The starting design was a helical minibinder of 78 residues, modelled against an HTH luxR-type domain-containing protein from the Terrabacteria group. Nothing described here was measured; every structure and outcome was a prediction.

Target sequence: MRGTVEGQSFVDPNVAGKLLSGYAAVSAPQPTATHYHLSEREGDILRLLAQGLSNADIAAQLFLTEGTVRNYTSEIFKKLGVSDRTQAAVVALKFGLVEI

Starting binder sequence: HHHQEEEELEEEIILLGRLLRFYMNLYRRLSRRMARTGDYSRRNVRNLRRLARLIRQVARNMRRVMIRLMMRRMARQQ

The predicted pose of the binder on its target:
Amino acid sequence: MRGTVEGQSFVDPNVAGKLLSGYAAVSAPQPTATHYHLSEREGDILRLLAQGLSNADIAAQLFLTEGTVRNYTSEIFKKLGVSDRTQAAVVALKFGLVEI
Amino acid sequence: HHHQEEEELEEEIILLGRLLRFYMNLYRRLSRRMARTGDYSRRNVRNLRRLARLIRQVARNMRRVMIRLMMRRMARQQ
């Protein structure tokens, strides 16, 4: 918790500084997708599976077959070096790919 | 340096806890929606069962990480 963003009248002389700080955090290097050599589609699938969606739901949202999603998920696990979707979700959280 | 590994395990437990709370909330929301709407379709039932499995898997992962943390702490006794 960052009690400081509270306390009032602490709009820094540069409100832009606070906005840029938030923007910088969002735009900071996102090492997960690129670092692990995940494609854009693999990143999308990782985000959805970490949020608890089923393969069927992911397939429906991304206009893929369930079998294709299973294949993507298997490749994602290999690239992340994990053995199940819980471990994959932890990696996604750790590197800011998903917020929950 | 032993503390670095332990800190990573402790961070993992925290992240698993966030996942557990999140999946439990999803389970509760889906269950309440199904009861409110009467929509007990095969898809909804399957999703509810799958969320229960995810919750159990997270709990197992938390147990494994906690055991590893204990083992690392005991190993420092040398």
């Amino acid at each position: 918790m960052r009690g400081t963003v509270e306390g009032q009248s602490f709009v820094d002389p540069n409100v832009a500084g606070k906005l840029l700080s938030g923007y910088a955090a969002v735009s900071a290097p996102q090492p997960t997708a690129t670092h692990y050599h995940l494609s854009e589609r693999e990143g999308d699938i990782l985000r959805l599976l970490a949020q608890g969606l089923s393969n069927a739901d992911i397939a429906a949202q991304l206009f893929l077959t369930e079998g294709t999603v299973r294949n993507y998920t298997s490749e994602i696990f290999k690239k992340l070096g994990v053995s199940d979707r819980t471990q994959a979700a932890v990696v996604a959280l750790k590197f800011g790919l998903v917020e929950i | 340096h032993h503390h670095q590994e332990e800190e990573e395990l402790e961070e993992e437990i925290i992240l698993l806890g966030r996942l557990l709370r999140f999946y439990m909330n999803l389970y509760r929301r889906l269950s309440r929606r199904m009861a409110r709407t009467g929509d007990y379709s095969r898809r909804n039932v399957r999703n509810l069962r799958r969320l229960a499995r995810l919750i159990r898997q997270v709990a197992r992962n938390m147990r494994r990480v906690m055991i590893r943390l204990m083992m690392r702490r005991m190993a420092r006794q040398q």

In binder helix 1, Leu15, Leu16 and Leu19 covered a largely nonpolar target patch formed by Ala89, Val90, Leu93, Lys94 and Ile100. Binder Phe22 lay against target Gln51 and Ile100, and binder Tyr23 hydrogen-bonded to the target backbone at Ala50. From helix 2, Arg43 formed a salt bridge with target Asp57, Arg50 bonded to the backbone of target Gly52, and Leu54 rested on target Arg85. Binder Gln57, Val58 and Asn61 surrounded target Thr86.

## Mutant 1: F22S and L26Y

For the binder carrying F22S and L26Y, predicted association was strongly disfavored relative to the starting design. Ser22 kept target Ile100 but lost Gln51, while Tyr26 reached target Gly52 and Leu53 and hydrogen-bonded to Asp57. The binder shifted, and its Leu19 left target Leu93 and Ile100, suggesting that lost packing outweighed the new contacts.

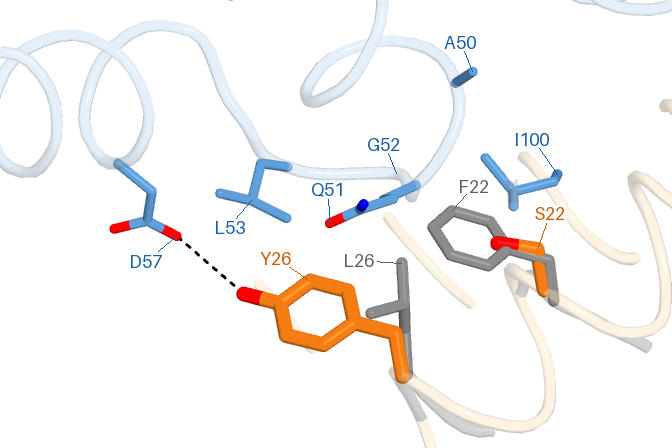
F22S and L26Y near target Gln51, Gly52, Leu53, Asp57 and Ile100, with old side chains gray, new ones orange and target residues blue. In every panel, a dashed line is a polar contact in that particular model; the text goes by what most predictions agree on, which may be fewer bonds.

## Mutant 2: L15Q and N61S

The computed consequence of L15Q with N61S was greatly weakened binding. Leu15 had contacted target Val90 and Lys94, and Asn61 target Thr86, but the mutant could not be placed reliably. Either a polar amide on the nonpolar patch or the shorter reach of serine could have been responsible.

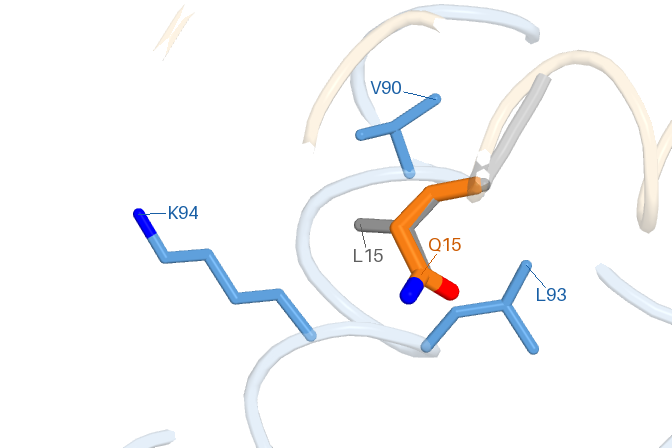
L15Q superimposed on the earlier pose, beside target Val90, Leu93 and Lys94.

## Mutant 3: F22G and L54V

The expected effect of F22G with L54V on affinity was severely detrimental. Glycine removed the ring that had met target Gln51 and Ile100, and valine shortened the side chain facing target Arg85. No dependable pose emerged. Both replacements also favor helices less, so packing and fold may each have suffered.

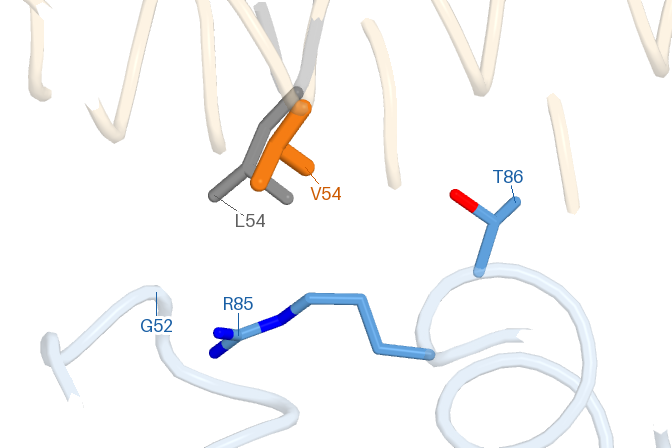
L54V superimposed on the earlier pose, near target Gly52, Arg85 and Thr86.

## Mutant 4: F22Y and S31A

With F22Y and S31A, modelled association was on par with the starting design. Tyr22 retained target Gln51 and Ile100, as might be expected of a conserved ring, and position 31 had no persistent partner before or after. Binder Ile14 gained contacts with target Val26 and Pro29, but the mutant was not retained.

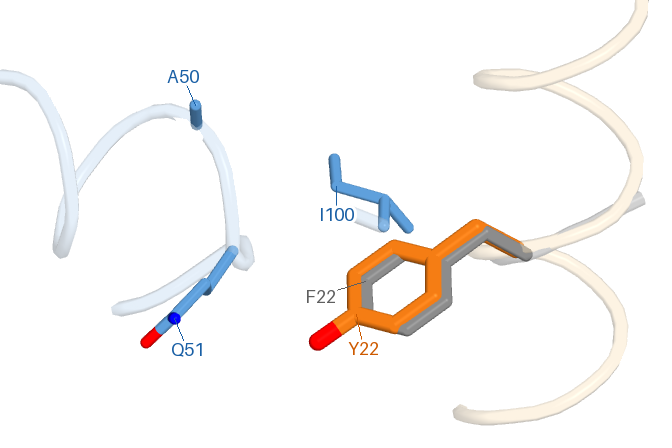
F22Y beside target Ala50, Gln51 and Ile100.

## Mutant 5: F22Y and L30A

Pairing F22Y with L30A strengthened predicted binding, making this the best design so far. Tyr22 again met target Gln51 and Ile100, and binder Gln57 gained a hydrogen bond to the backbone of target Thr86. Neither Leu30 nor Ala30 engaged the target consistently, so contacts at the mutated positions did not explain the gain.

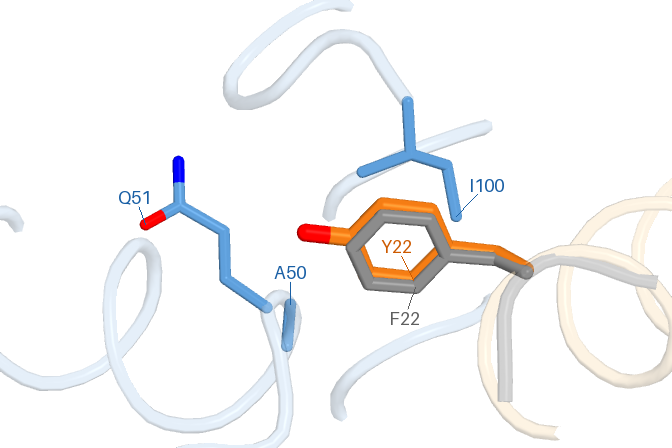
F22Y with target Ala50, Gln51 and Ile100, the old binder overlaid on the new pose.

## Mutant 6: I14Y and Q57F

I14Y with Q57F was detrimental to computed affinity relative to the best design so far. Position 14 exchanged target Val15 and Leu19 for Val26, Ala28 and Pro29. Phe57 still touched target Asp84 and Thr86 but could not reproduce glutamine's hydrogen bonds to Thr86, a plausible cost that was not tested alone.

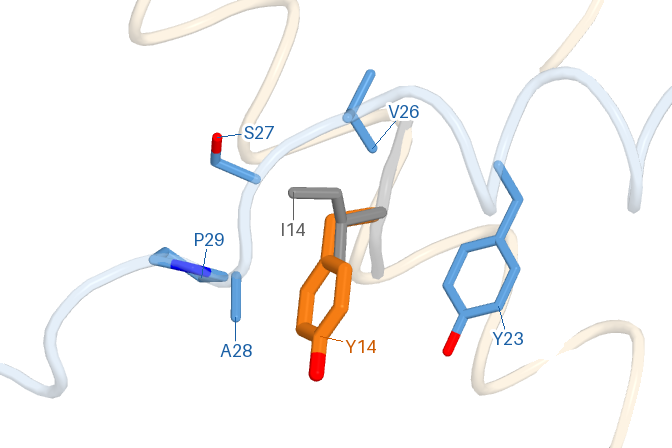
I14Y near target Tyr23, Val26, Ala28 and Pro29.

## Mutant 7: L54T

For the binder carrying L54T, predicted association was heavily disfavored. Leu54 had leaned on target Arg85, whereas Thr54 held no lasting contact and the binder adopted a different pose. Leucine probably suited the aliphatic stretch of the arginine better than a short, β-branched residue, consistent with the valine in mutant 3.

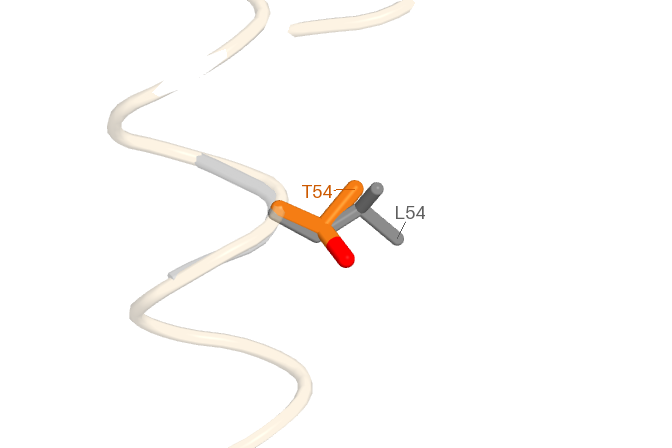
L54T, with no target residue near enough to be drawn.

## Mutant 8: I14R and Y22F

I14R with Y22F preserved modelled binding, and neither was carried forward. Arg14 gave up the contacts with target Val15 and Leu19, while Phe22 stayed against target Gln51 and Ile100 in a shifted pose. The nonpolar contacts of binder position 14 therefore appeared dispensable.

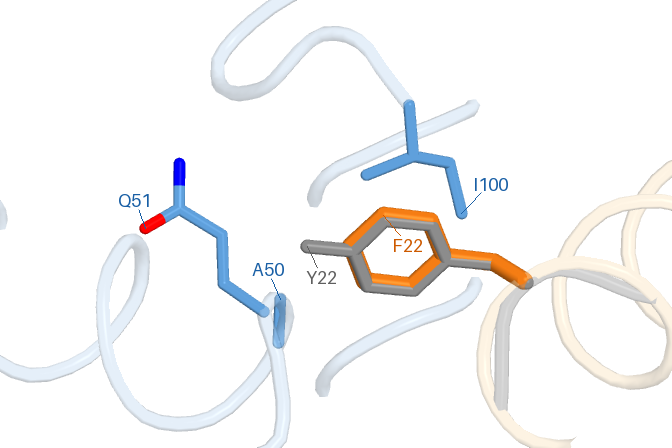
Y22F beside target Ala50, Gln51 and Ile100.

## Mutant 9: L20E

The predicted effect of L20E on affinity was strongly detrimental. Neither residue at this helix 1 position made a stable target contact, yet the binder settled differently. Direct contacts offered no explanation; the charge may have disturbed hydrophobic packing within the binder itself.

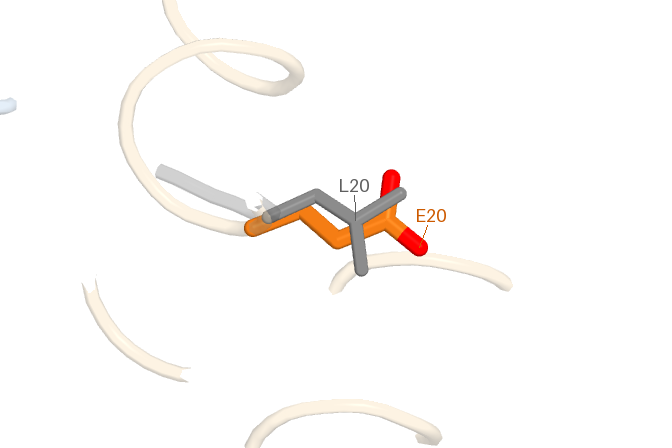
L20E, with no target residue close enough to appear.

## Mutant 10: L16Y

With L16Y, computed association was favored over the best design so far, and the mutation joined F22Y and L30A. Tyr16 lay against target Val90, as leucine had. Elsewhere, binder Tyr22 gained a hydrogen bond to the backbone of target Gln51, and binder Asn61 went from touching target Thr86 to hydrogen-bonding with it. The larger side chain may have seated both helices more favorably.

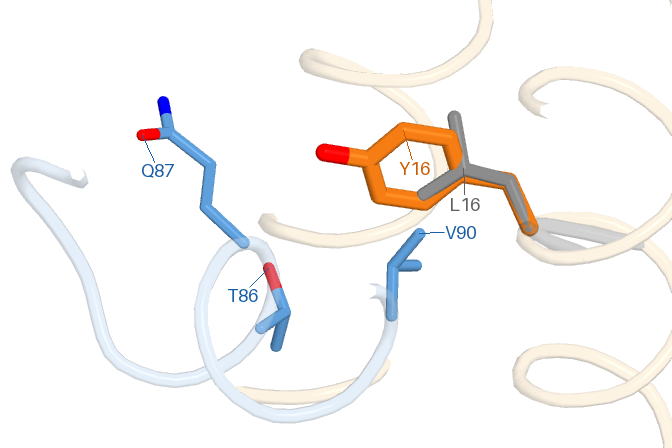
L16Y near target Thr86, Gln87 and Val90.

## Mutant 11: R21Y

The expected consequence of R21Y was preserved binding, so mutant 10 remained the best design so far. The pose shifted, but neither arginine nor tyrosine found a regular target partner. This helix 1 position apparently had little need for its positive charge.

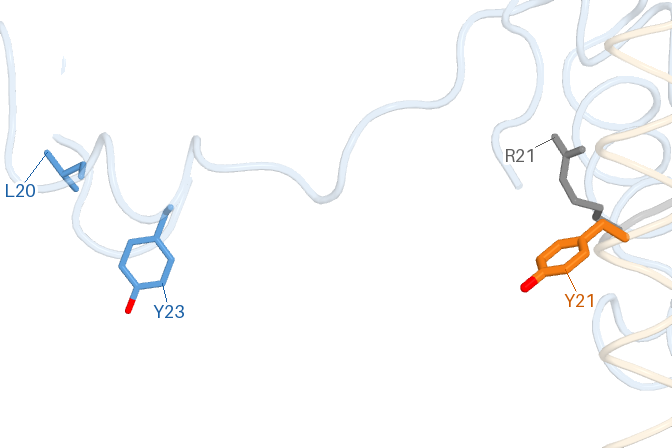
R21Y near target Leu20 and Tyr23.

## Mutant 12: R56Y and A59V

Little effect on affinity was predicted for R56Y with A59V, and the pair was not kept. Both helix 2 positions had lacked consistent partners. Tyr56 now touched target Val11 and hydrogen-bonded to the backbone of Phe10 and Asp12, while Val59 met target Leu19. Engaging the target's N-terminal segment seemed to bring no net advantage.

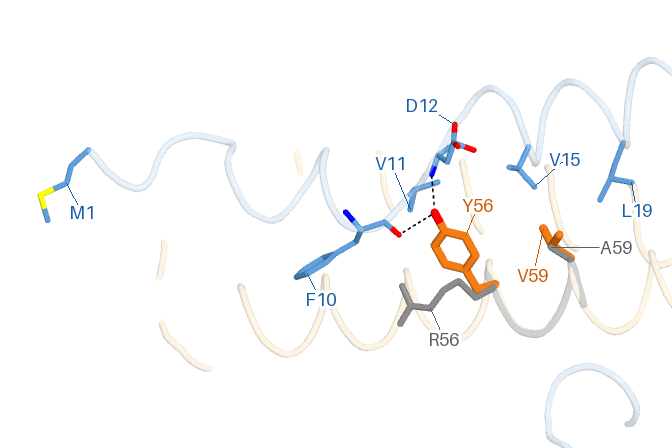
R56Y and A59V near target Phe10, Val11, Asp12 and Leu19.

## Mutant 13: Y27V

For the binder carrying Y27V, modelled association was level with the best design so far, which stayed unchanged. Although the pose moved, neither side chain maintained contact with the target, suggesting that a ring was unnecessary at this point on helix 1.

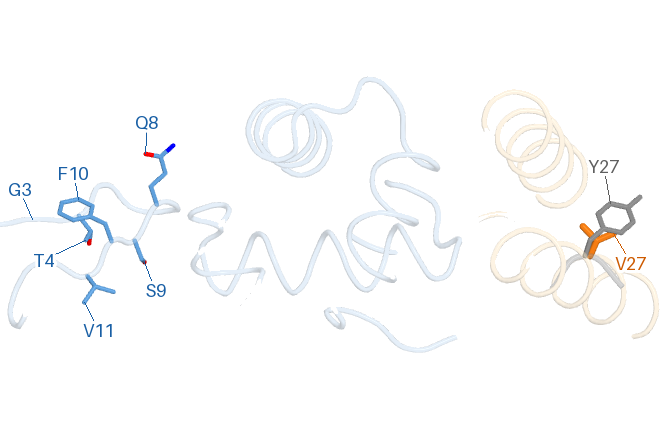
Y27V near target Gln8, Ser9, Phe10 and Val11.

## Mutant 14: L19F and M66I

L19F with M66I sharply weakened predicted binding. Binder Leu19 had fitted among target Thr86, Ala89 and Leu93, whereas Met66 had no regular partner. The mutant's placement was uncertain. A rigid ring may have been too bulky for the leucine's site, although a contribution from M66I could not be excluded.

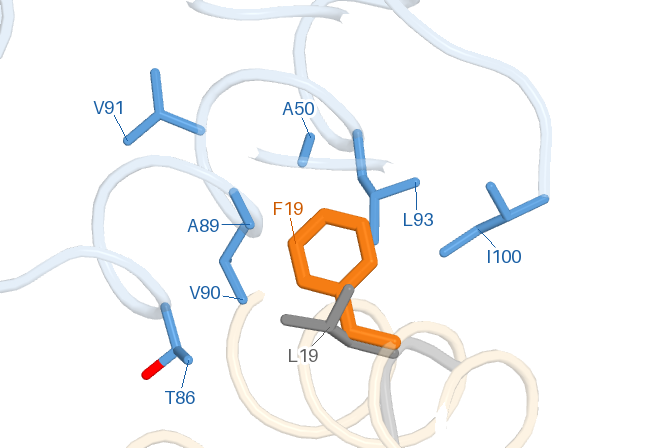
L19F superimposed on the earlier pose, among target Thr86, Ala89, Val90 and Leu93.

## Mutant 15: Y22F

No appreciable effect on affinity was expected from Y22F alone, and tyrosine stayed. In a shifted pose, Phe22 lost the hydrogen bond to the backbone of target Gln51 but still lay against Gln51 and Ile100. The ring thus appeared to matter more than its hydroxyl.

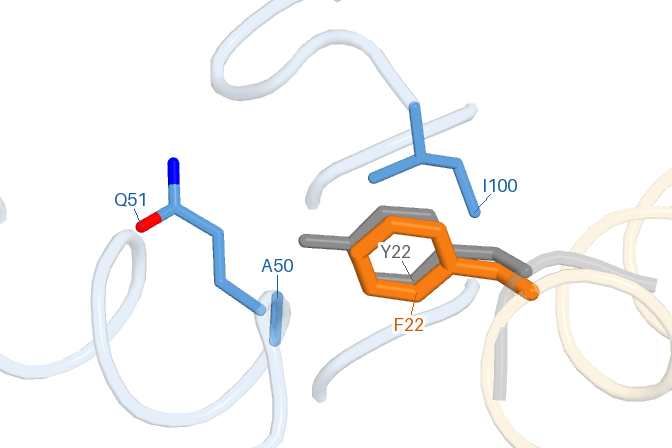
Y22F next to target Ala50, Gln51 and Ile100.

## Mutant 16: R21V and N61Y

With R21V and N61Y, computed association was disfavored relative to the best design so far. Position 21 remained without a stable partner. Asn61 had hydrogen-bonded to target Asp84 and Thr86; Tyr61 bonded to Asp84 and Gln87 and only touched Thr86. The binder shifted, perhaps to accommodate the ring. Its Leu19 lost target Thr86, its Gln57 lost target Asp84, its Tyr22 no longer bonded to target Gln51, and its Arg50 approached the like-charged target Arg85.

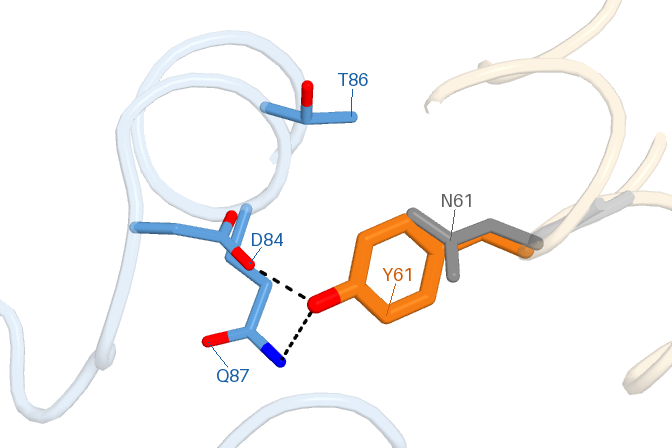
N61Y beside target Asp84, Thr86 and Gln87.

## Mutant 17: L15F

The modelled consequence of L15F was much weaker binding. Leu15 had rested against target Val90 and Lys94, and with phenylalanine no trustworthy pose was obtained. Since both residues are hydrophobic, the site probably depended on leucine's size and shape.

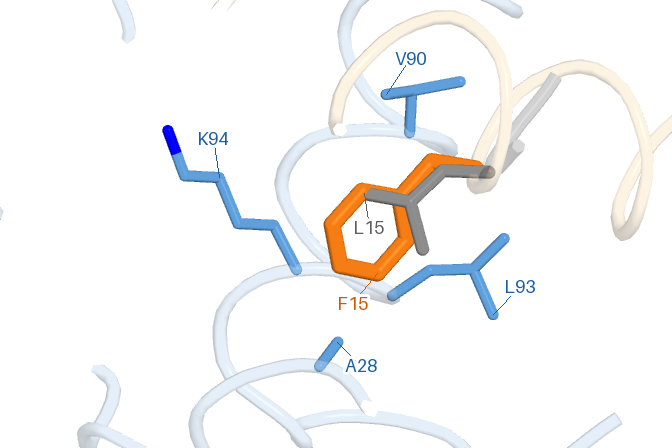
L15F superimposed on the earlier pose, near target Val90, Leu93 and Lys94.

## Mutant 18: Y16G

Y16G was highly detrimental to predicted affinity. The contact with target Val90 disappeared, as did binder Leu19's contact with target Thr86 and the hydrogen bonds from binder Gln57 to the Thr86 backbone and from binder Asn61 to target Asp84. Binder Glu11 reached target Lys94 without compensating. Glycine likely left a gap and loosened the helix.

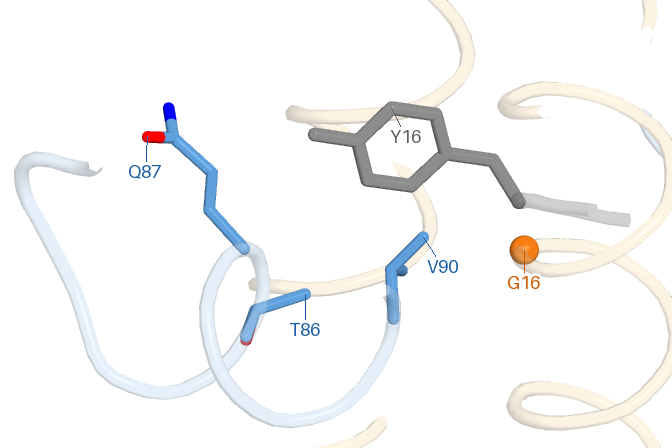
Y16G near target Thr86, Gln87 and Val90.

## Mutant 19: G17I and Y22Q

For the binder carrying G17I and Y22Q, expected association was strongly disfavored. Ile17 added contacts with target Leu20 and Tyr23. Gln22 retained target Ile100 and the hydrogen bond to the Gln51 backbone, but no longer packed against Gln51. This fitted a need for the ring, although G17I may also have contributed.

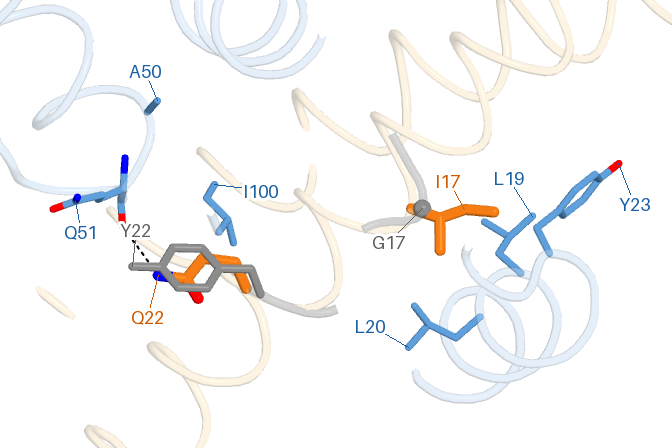
Y22Q and G17I with target Leu20, Tyr23, Gln51 and Ile100.

## The resulting design

The best design overall was mutant 10, carrying L16Y, F22Y and L30A. Its predicted binding was far better than that of the starting design, and its interface was modelled with confidence.

Final binder sequence: HHHQEEEELEEEIILYGRLLRYYMNLYRRASRRMARTGDYSRRNVRNLRRLARLIRQVARNMRRVMIRLMMRRMARQQ

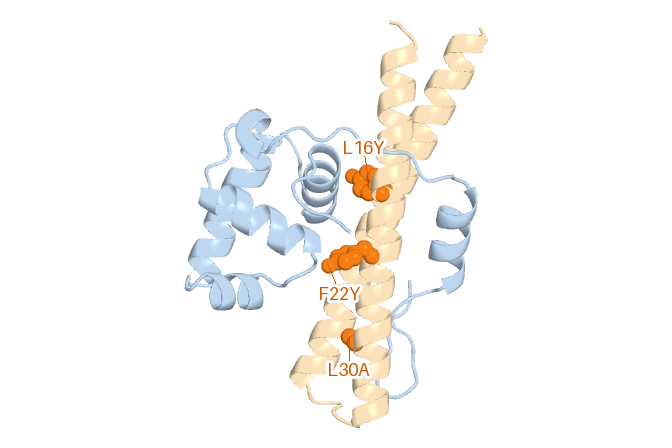
The final complex, with the target pale blue, the binder pale orange and the side chains that differ from the start as orange spheres.

On binder helix 1, the predictions favored closely fitted hydrophobic residues: leucines at 15 and 19 over the target surface from Thr86 to Lys94, and tyrosine at 16 against target Val90. They also favored an aromatic ring, phenylalanine or tyrosine, at 22 against target Gln51 and Ile100. On helix 2, they favored leucine at 54 and the amides Gln57 and Asn61 around target Asp84 and Thr86. The evidence for positions 19, 57 and 61 came only from paired mutations. Binder Tyr23 and Arg50 hydrogen-bonded to the target backbone and binder Val58 touched Thr86, but these were never varied.

The predictions disfavored mutants that put phenylalanine at binder position 15 or 19, stripped the side chain at 16, removed the ring at 22, shortened 54, placed a negative charge at 20, or replaced the helix 2 amides with aromatics. Added contacts with the target's N-terminal region brought no evident gain, so the favored binder was one that kept its nonpolar fit and the hydrogen bonds around target Thr86.